The target is a Bacteroidota protein containing a pyridoxamine 5'-phosphate oxidase N-terminal domain. Its binding site is a lysine-rich stretch of helix, together with a neighbouring strand and nearby loops.

Target sequence: MLDQYFDELKKELSLGINKKGHPFRYVTLGTVDADGIPQLRTVVLRQVQDDLSLRIYTDSRSSKIAQLLQNPTASLLFYHPKKLLQVKVTATASIITDPTELAKYYTGVQPNSKKDYTTAQPPGATLSNPDEVSYLEATHFFTIIAFAPTQIEYLQLKRPNHIRASFTKTNDEWEGRFINP

The starting design, a helical minibinder of 71 residues: GYTEEDVDYMWDILFDLLFELQKIDKELYNEFFEFLNSQNKDNWSNDEEFEFLDEYSKAVYDKLEYVKKNQ

Computed backbone of the complex, before any changes:
Amino acid sequence: MLDQYFDELKKELSLGINKKGHPFRYVTLGTVDADGIPQLRTVVLRQVQDDLSLRIYTDSRSSKIAQLLQNPTASLLFYHPKKLLQVKVTATASIITDPTELAKYYTGVQPNSKKDYTTAQPPGATLSNPDEVSYLEATHFFTIIAFAPTQIEYLQLKRPNHIRASFTKTNDEWEGRFINP
Amino acid sequence: GYTEEDVDYMWDILFDLLFELQKIDKELYNEFFEFLNSQNKDNWSNDEEFEFLDEYSKAVYDKLEYVKKNQ
Repeated sequence: MLDQYFDELKKELSLGINKKGHPFRYVTLGTVDADGIPQLRTVVLRQVQDDLSLRIYTDSRSSKIAQLLQNPTASLLFYHPKKLLQVKVTATASIITDPTELAKYYTGVQPNSKKDYTTAQPPGATLSNPDEVSYLEATHFFTIIAFAPTQIEYLQLKRPNHIRASFTKTNDEWEGRFINP
Repeated sequence: GYTEEDVDYMWDILFDLLFELQKIDKELYNEFFEFLNSQNKDNWSNDEEFEFLDEYSKAVYDKLEYVKKNQ
């Protein structure tokens, strides 16, 4: 019974990577800054590993990187508007620093998207107007954040009753339970 | 031609097969998953997407059945 909901959330995460237009492609990432303030932004899901580790690409200069280096606790929130399905992943983040691994995945980034990692000013830097964005030719700040999940929550709004389940990772095993919606 | 619903159905079938394969042969699952992920799907029509998924699902099914018989 719980296995079917776990299998479904795995499938939806994998479809977020592989199926064009799937809503799990875009993820709300929650981090905590140095003052304890929750910070949110949309990120793009790039990889889903065997063990449900999730990966995103970002600029190493971004505020999310600084926040995760100070507090690696993160939440990732996925929502499928047609299925009315929410999946929340609580995870511990790590920054991938191996140059060989980074080069491997940067090579696969679409040429127009590579520019996102080459801006002369870091993300969040003040500009006088949007036309002042400039790009470096020989330098990039591409990095990968890996998220090791510790808890996943499944919520599907449906009749006669909504389905809500919590899955917790203990000793490399996932154990689930139904909870009140 | 094929509809979005037809394509959605084929995706569901493919991943049901892939996850069955993952349970019994993780390395082979990883090979199929990486090949699928390497495909540039951005400009596929529904018919192109359906035809790929149909052919790929058959390939995954054949490998799944082979592995099951040799367990």

All structures and binding changes described here come from computer prediction, and none from laboratory measurement.

At the start, the binder's first helix lays Trp11, Phe15 and Phe19 along the target from Lys10 to Lys19. Beside them, binder Asp8 forms a salt bridge with target Lys19, and binder Asp12 and Asp16 pair with target Lys11. The binder's second helix rests Phe33 and Leu36 against target Asn18. Each trial makes one replacement in the baseline, meaning the best design so far.

The first trial puts methionine in place of binder Phe15, whose ring lies against target Lys11, Ser14, Leu15 and Asn18. Is this variant predicted to bind the target more strongly? No, it appears comparable, and the baseline stays. Methionine reaches only target Lys11 and Leu15, while binder Phe33 picks up contact with target Ser14, which may compensate.

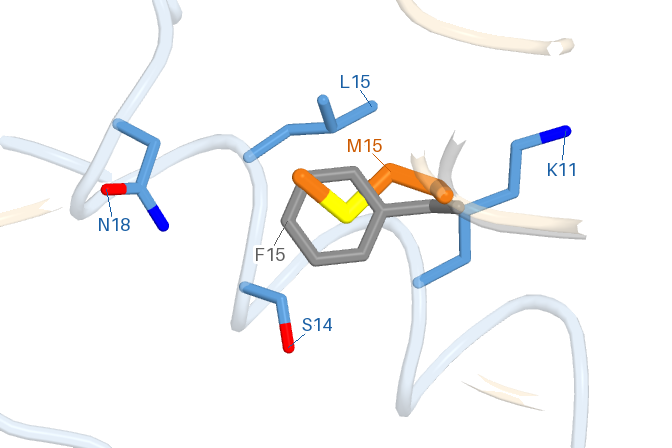
Methionine (orange) in place of binder Phe15 (gray), with target Lys11, Ser14, Leu15 and Asn18 in blue. Throughout, dashed lines are the polar contacts of just the one model drawn; only those that persist from model to model count as bonds in the text.

Next comes tyrosine in place of binder Phe33, which leans on target Asn18 from the second helix. Which word fits the predicted binding: stronger or weaker? Stronger, so Tyr33 enters the baseline. It sits against target Ser14 and hydrogen bonds to that serine and to the backbone of target Val48. Binder Asn37 and Lys41 gain hydrogen bonds to target Asn18, although binder Phe15 leaves that residue and binder Asp16 loses its salt bridge. The added hydroxyl probably anchors the ring between the target's helix and strand.

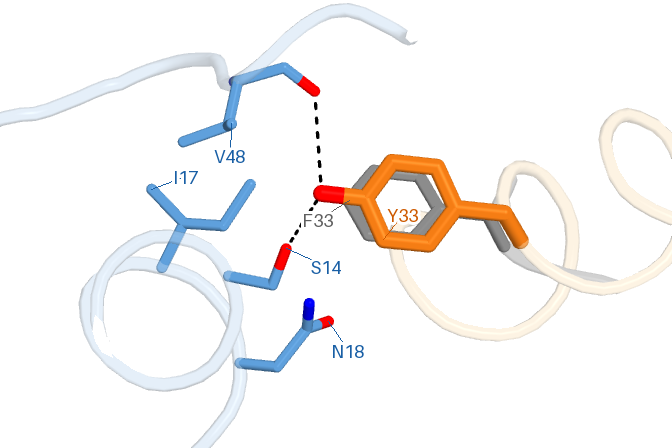
Tyrosine in place of binder Phe33, with target Ser14, Ile17, Asn18 and Val48.

On this baseline, binder Phe15 touches target Lys11, Ser14 and Leu15. Is methionine in its place predicted to be deleterious to binding? Yes, deleterious, and Phe15 stays. Methionine misses target Ser14. Binder Tyr33 loses its bond to target Val48, and binder Asn37 its bond to target Asn18, though the salt bridge from binder Asp16 returns. The phenylalanine ring may help hold those polar contacts in position.

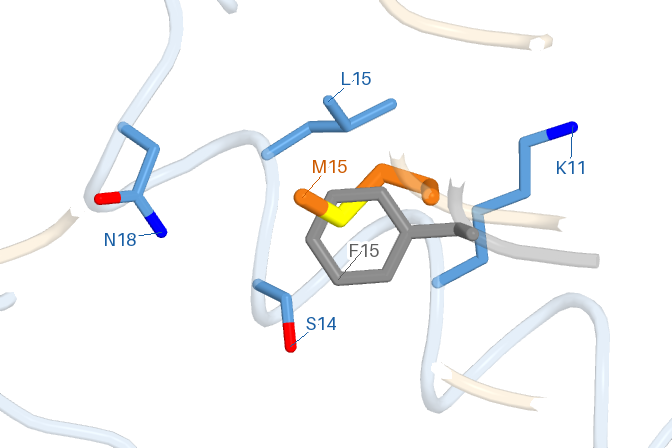
Methionine in place of binder Phe15, beside target Lys11, Ser14, Leu15 and Asn18.

Now consider glutamine in place of binder Tyr33, which bonds to target Ser14 and Val48. Does the variant lose predicted affinity? Yes, affinity is expected to fall, so tyrosine is retained. Glutamine only grazes target Asn18. Binder Asn37 loses its hydrogen bond, and binder Asp16 takes over from Asp12 in pairing with target Lys11. Polarity alone seems insufficient here, presumably because glutamine lacks the reach and rigid surface of tyrosine.

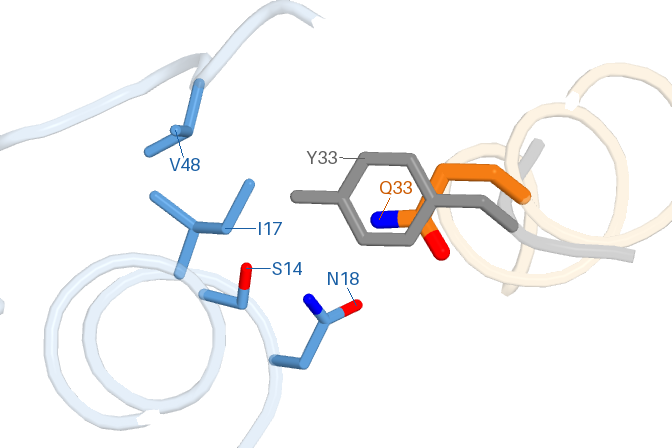
Glutamine in place of binder Tyr33, with target Ser14, Ile17, Asn18 and Val48.

Lys26, on the binder's second helix, forms a salt bridge with target Asp50. Is a variant with tyrosine in its place predicted to bind more strongly? No, it appears to bind more weakly, and Lys26 remains. The new tyrosine touches and hydrogen bonds to target Asp50, but binder Gln22 loses its bond to that residue. Binder Tyr33 trades target Ser14 for Asn18, and binder Asp12 comes near the like-charged target Glu12. Both the lost charge pair and these shifts could contribute.

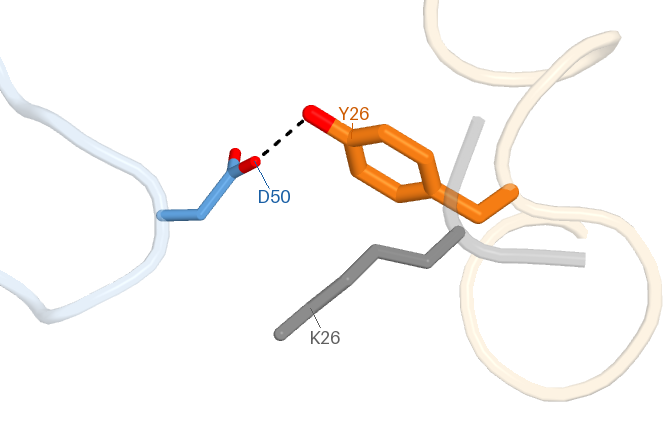
Tyrosine in place of binder Lys26, with target Asp50.

In a binder loop, Asp42 makes a backbone hydrogen bond with target Lys20. With glutamate in place of Asp42, is modelled binding stronger or weaker? Neither; it is about equal, and the baseline is unchanged. Glutamate makes the same bond, as seems reasonable when the charge is kept and the contact runs through the backbone.

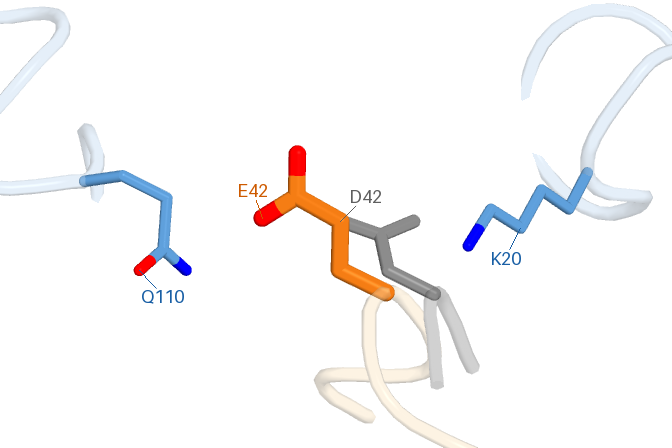
Glutamate in place of binder Asp42, with target Lys20 and Gln110.

Asn30, on the binder's second helix, only brushes target Asp50. Is arginine in place of Asn30 deleterious to predicted binding? No; it is advantageous, and Arg30 is carried forward. Arginine settles against target Asp50, while binder Gln22 and Lys26 give up their hydrogen bond and salt bridge to it. A long, positive side chain probably suits this acidic residue better than the short, neutral asparagine does.

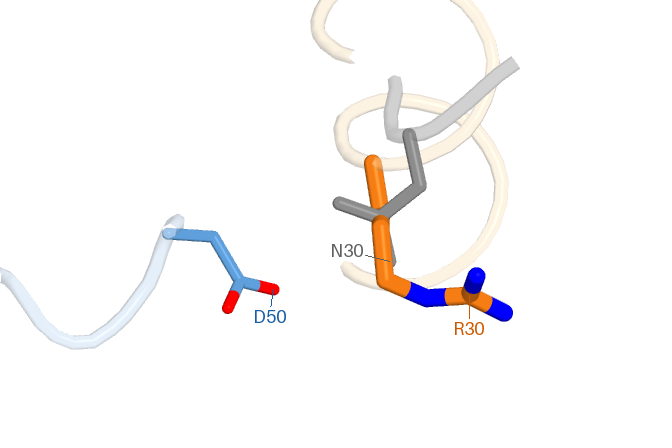
Arginine in place of binder Asn30, with target Asp50.

With Arg30 in the binder, methionine is tried in place of Phe15, which still covers target Lys11, Ser14 and Leu15. Does this variant lose computed affinity? Yes, the predicted loss is large, and Phe15 is kept. Methionine holds target Lys11 and Leu15 but not Ser14. Binder Tyr33 also loses its hydrogen bond to that serine, binder Gln22 its bond to target Lys10, and binder Phe19 its contact with target Asp7. New contacts from binder Asp16 and Asp42 apparently cannot offset this wider loosening.

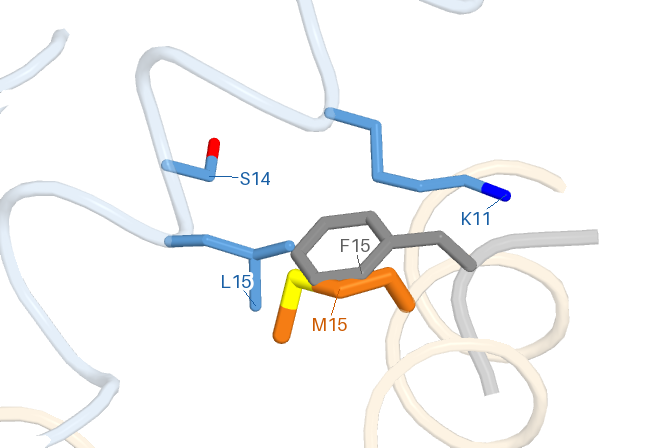
Methionine in place of binder Phe15, with target Lys11, Ser14 and Leu15.

Glu65, on the binder's third helix, has no lasting contact with the target. Is isoleucine in its place predicted to strengthen binding? No, binding appears comparable, so the baseline stands. Isoleucine also stays clear of the target, which is probably why exchanging a charge for a hydrophobic group matters little.

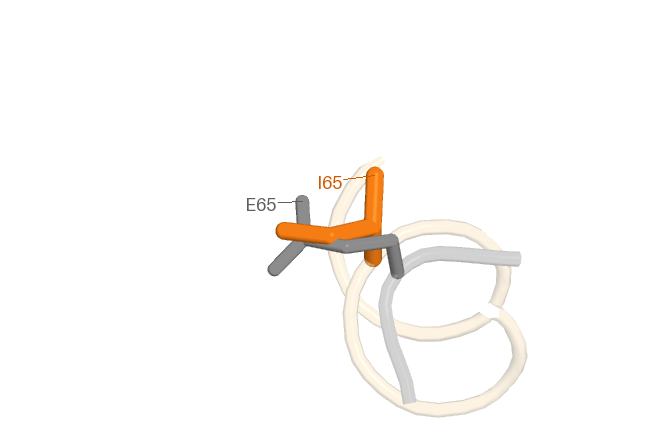
Isoleucine in place of binder Glu65, with no target residue close enough to draw.

Binder Asp54, on the same helix, likewise makes no regular contact. Does phenylalanine in its place make predicted binding stronger or weaker? Neither; it is about equal, and Asp54 stays. The ring finds no consistent partner, so its extra surface presumably adds nothing to the interface.

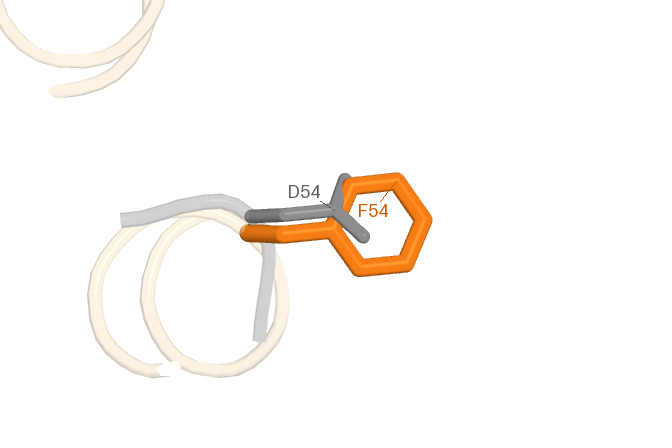
Phenylalanine in place of binder Asp54, with no target residue near enough to show.

Glu49, also on the binder's third helix, lightly touches target Lys19 and Lys20. Is alanine in place of Glu49 expected to be deleterious to binding? No, it is neutral, and the baseline holds. Alanine has no steady contact with the target. Despite the opposite charges, the glutamate's glancing approach to the lysines seems to contribute little.

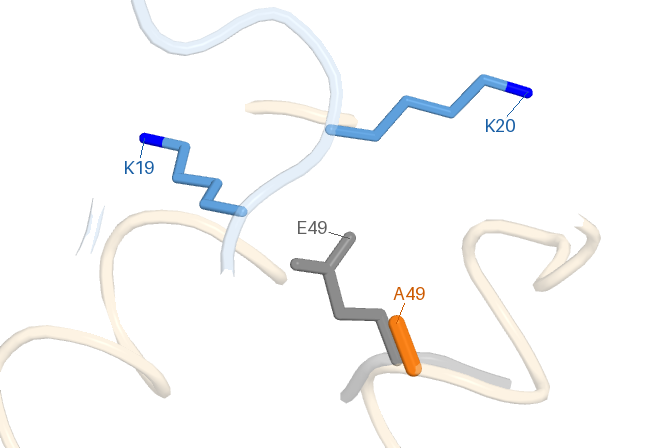
Alanine in place of binder Glu49, with target Lys19 and Lys20.

Back on the binder's second helix, Asn37 hydrogen bonds to target Asn18. Does a variant with valine in its place lose modelled affinity? Yes, a loss is predicted, so Asn37 remains. Valine scarcely reaches target Asn18, and its side chain cannot form hydrogen bonds. Binder Tyr33 also loses its bond to target Ser14, and binder Phe19 its contact with target Asp7, while binder Asp16 regains its salt bridge. The amide likely helps seat this helix on a polar patch.

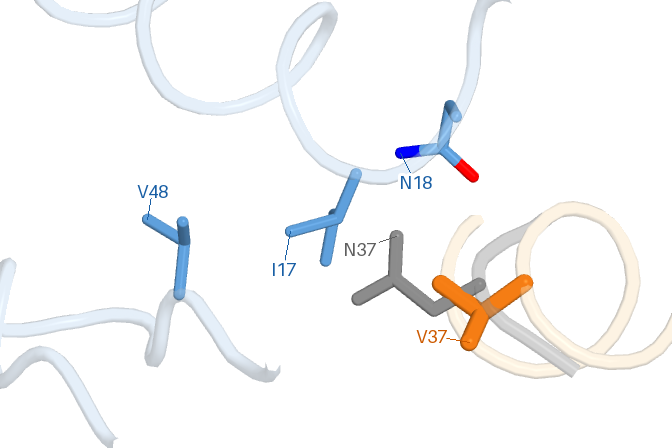
Valine in place of binder Asn37, with target Ile17, Asn18 and Val48.

Gln22, on the binder's first helix, hydrogen bonds to target Lys10. Is a variant with glutamate in its place predicted to bind more strongly? Yes, it appears to, and Glu22 joins the baseline. The contact with target Lys10 becomes a salt bridge. Glutamate has nearly the shape of glutamine, so the gain probably comes from adding charge attraction without disturbing the fit.

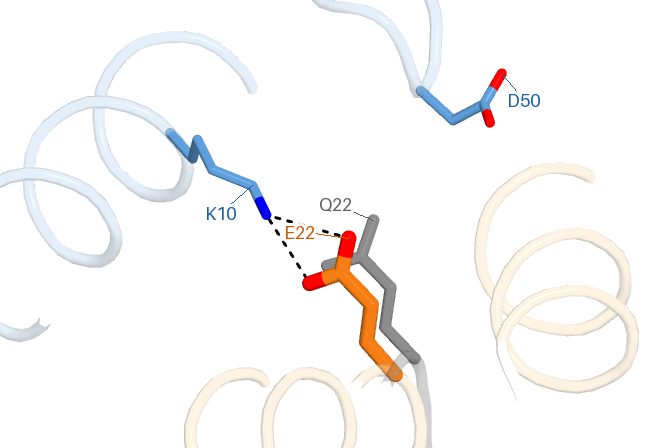
Glutamate in place of binder Gln22, with target Lys10 and Asp50.

In the binder carrying Glu22, Phe15 still rests on target Lys11, Ser14 and Leu15. With methionine in its place, is computed binding stronger or weaker? Much weaker, and Phe15 is retained. Methionine again lacks contact with target Ser14. Binder Arg30 and Tyr33 no longer press against target Asp50, and binder Phe19 leaves target Asp7, although binder Asp16, Asp42 and Trp44 gain polar contacts. The flexible chain may let the binder shift away from the position its other residues need.

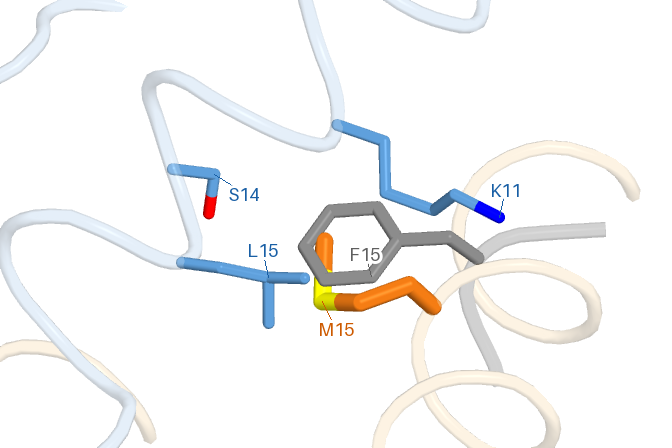
Methionine in place of binder Phe15, beside target Lys11, Ser14 and Leu15.

The next trial puts tyrosine in place of binder Asp54, which has no stable target contact from its position on the third helix. Is this deleterious to predicted binding? No, it is neutral, and the replacement is not kept. Like phenylalanine, tyrosine does not engage the target, suggesting that this position lies outside the interface.

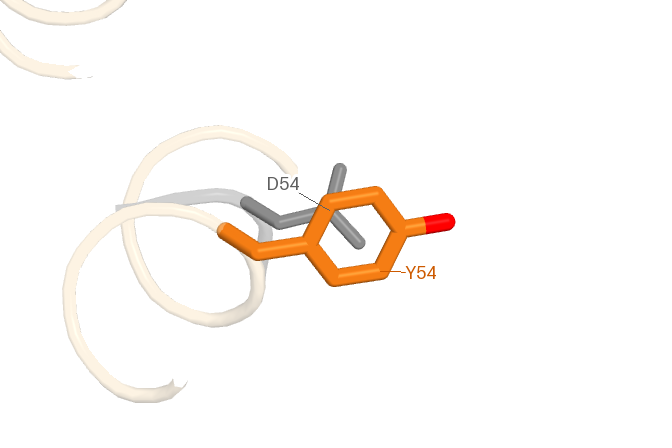
Tyrosine in place of binder Asp54, with no target residue close enough to draw.

Binder Glu22 forms a salt bridge with target Lys10. Does a variant with lysine in its place lose predicted affinity? Yes, by a large margin, so Glu22 stays. The lysine pairs with target Asp7 instead, and binder Asn37 gains a bond to the backbone of target Val48, but binder Phe19 loses contact with target Lys10. Repulsion from that target lysine is a plausible cause, since it fits the order at binder position 22: negative ahead of neutral, and positive well behind negative.

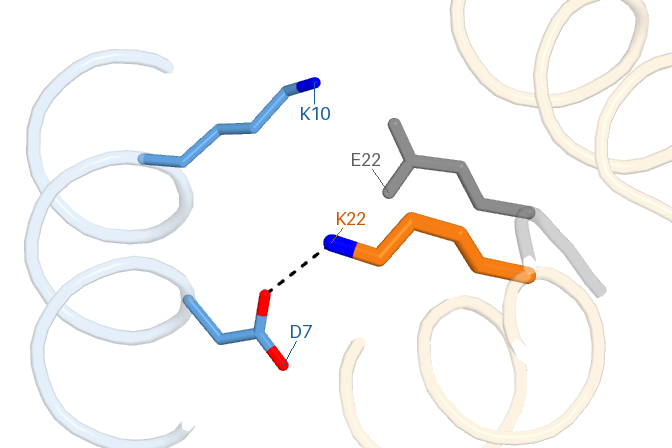
Lysine in place of binder Glu22, with target Asp7 and Lys10.

The best design overall carries tyrosine in place of Phe33, arginine in place of Asn30 and glutamate in place of Gln22. It is predicted to bind far better than the starting design, and its interface is modelled with confidence.

Final sequence: GYTEEDVDYMWDILFDLLFELEKIDKELYREFYEFLNSQNKDNWSNDEEFEFLDEYSKAVYDKLEYVKKNQ

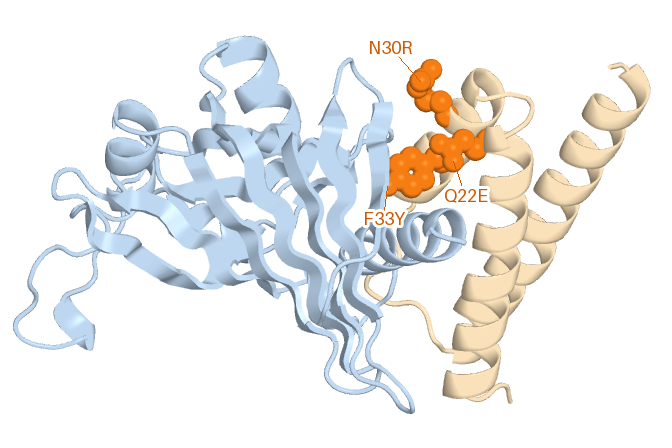
The whole final complex, with the target in pale blue, the binder in pale orange and the side chains that differ from the start as orange spheres.

For this target, the predictions favor an aromatic strip on the binder's first helix, bordered by acidic residues. Binder Trp11, Phe15 and Phe19 form the strip, though only Phe15 is varied here. Methionine there is tolerated in the starting design but costly in the improved ones, so a neutral replacement need not stay neutral as an interface develops. Binder position 22 does best with a negative charge facing target Lys10, much as binder Asp8 and Asp12 face target Lys19 and Lys11.

On the binder's second helix, the predictions favor arginine at 30 for target Asp50, tyrosine at 33 to link target Ser14 with the Val48 backbone, and a hydrogen-bonding asparagine at 37 for target Asn18. They argue against giving the binder lysine at 22, tyrosine at 26, glutamine at 33 or valine at 37. The replacements tried at binder positions 42, 49, 54 and 65 make little difference to predicted binding, which appears to rest mainly on the first two helices.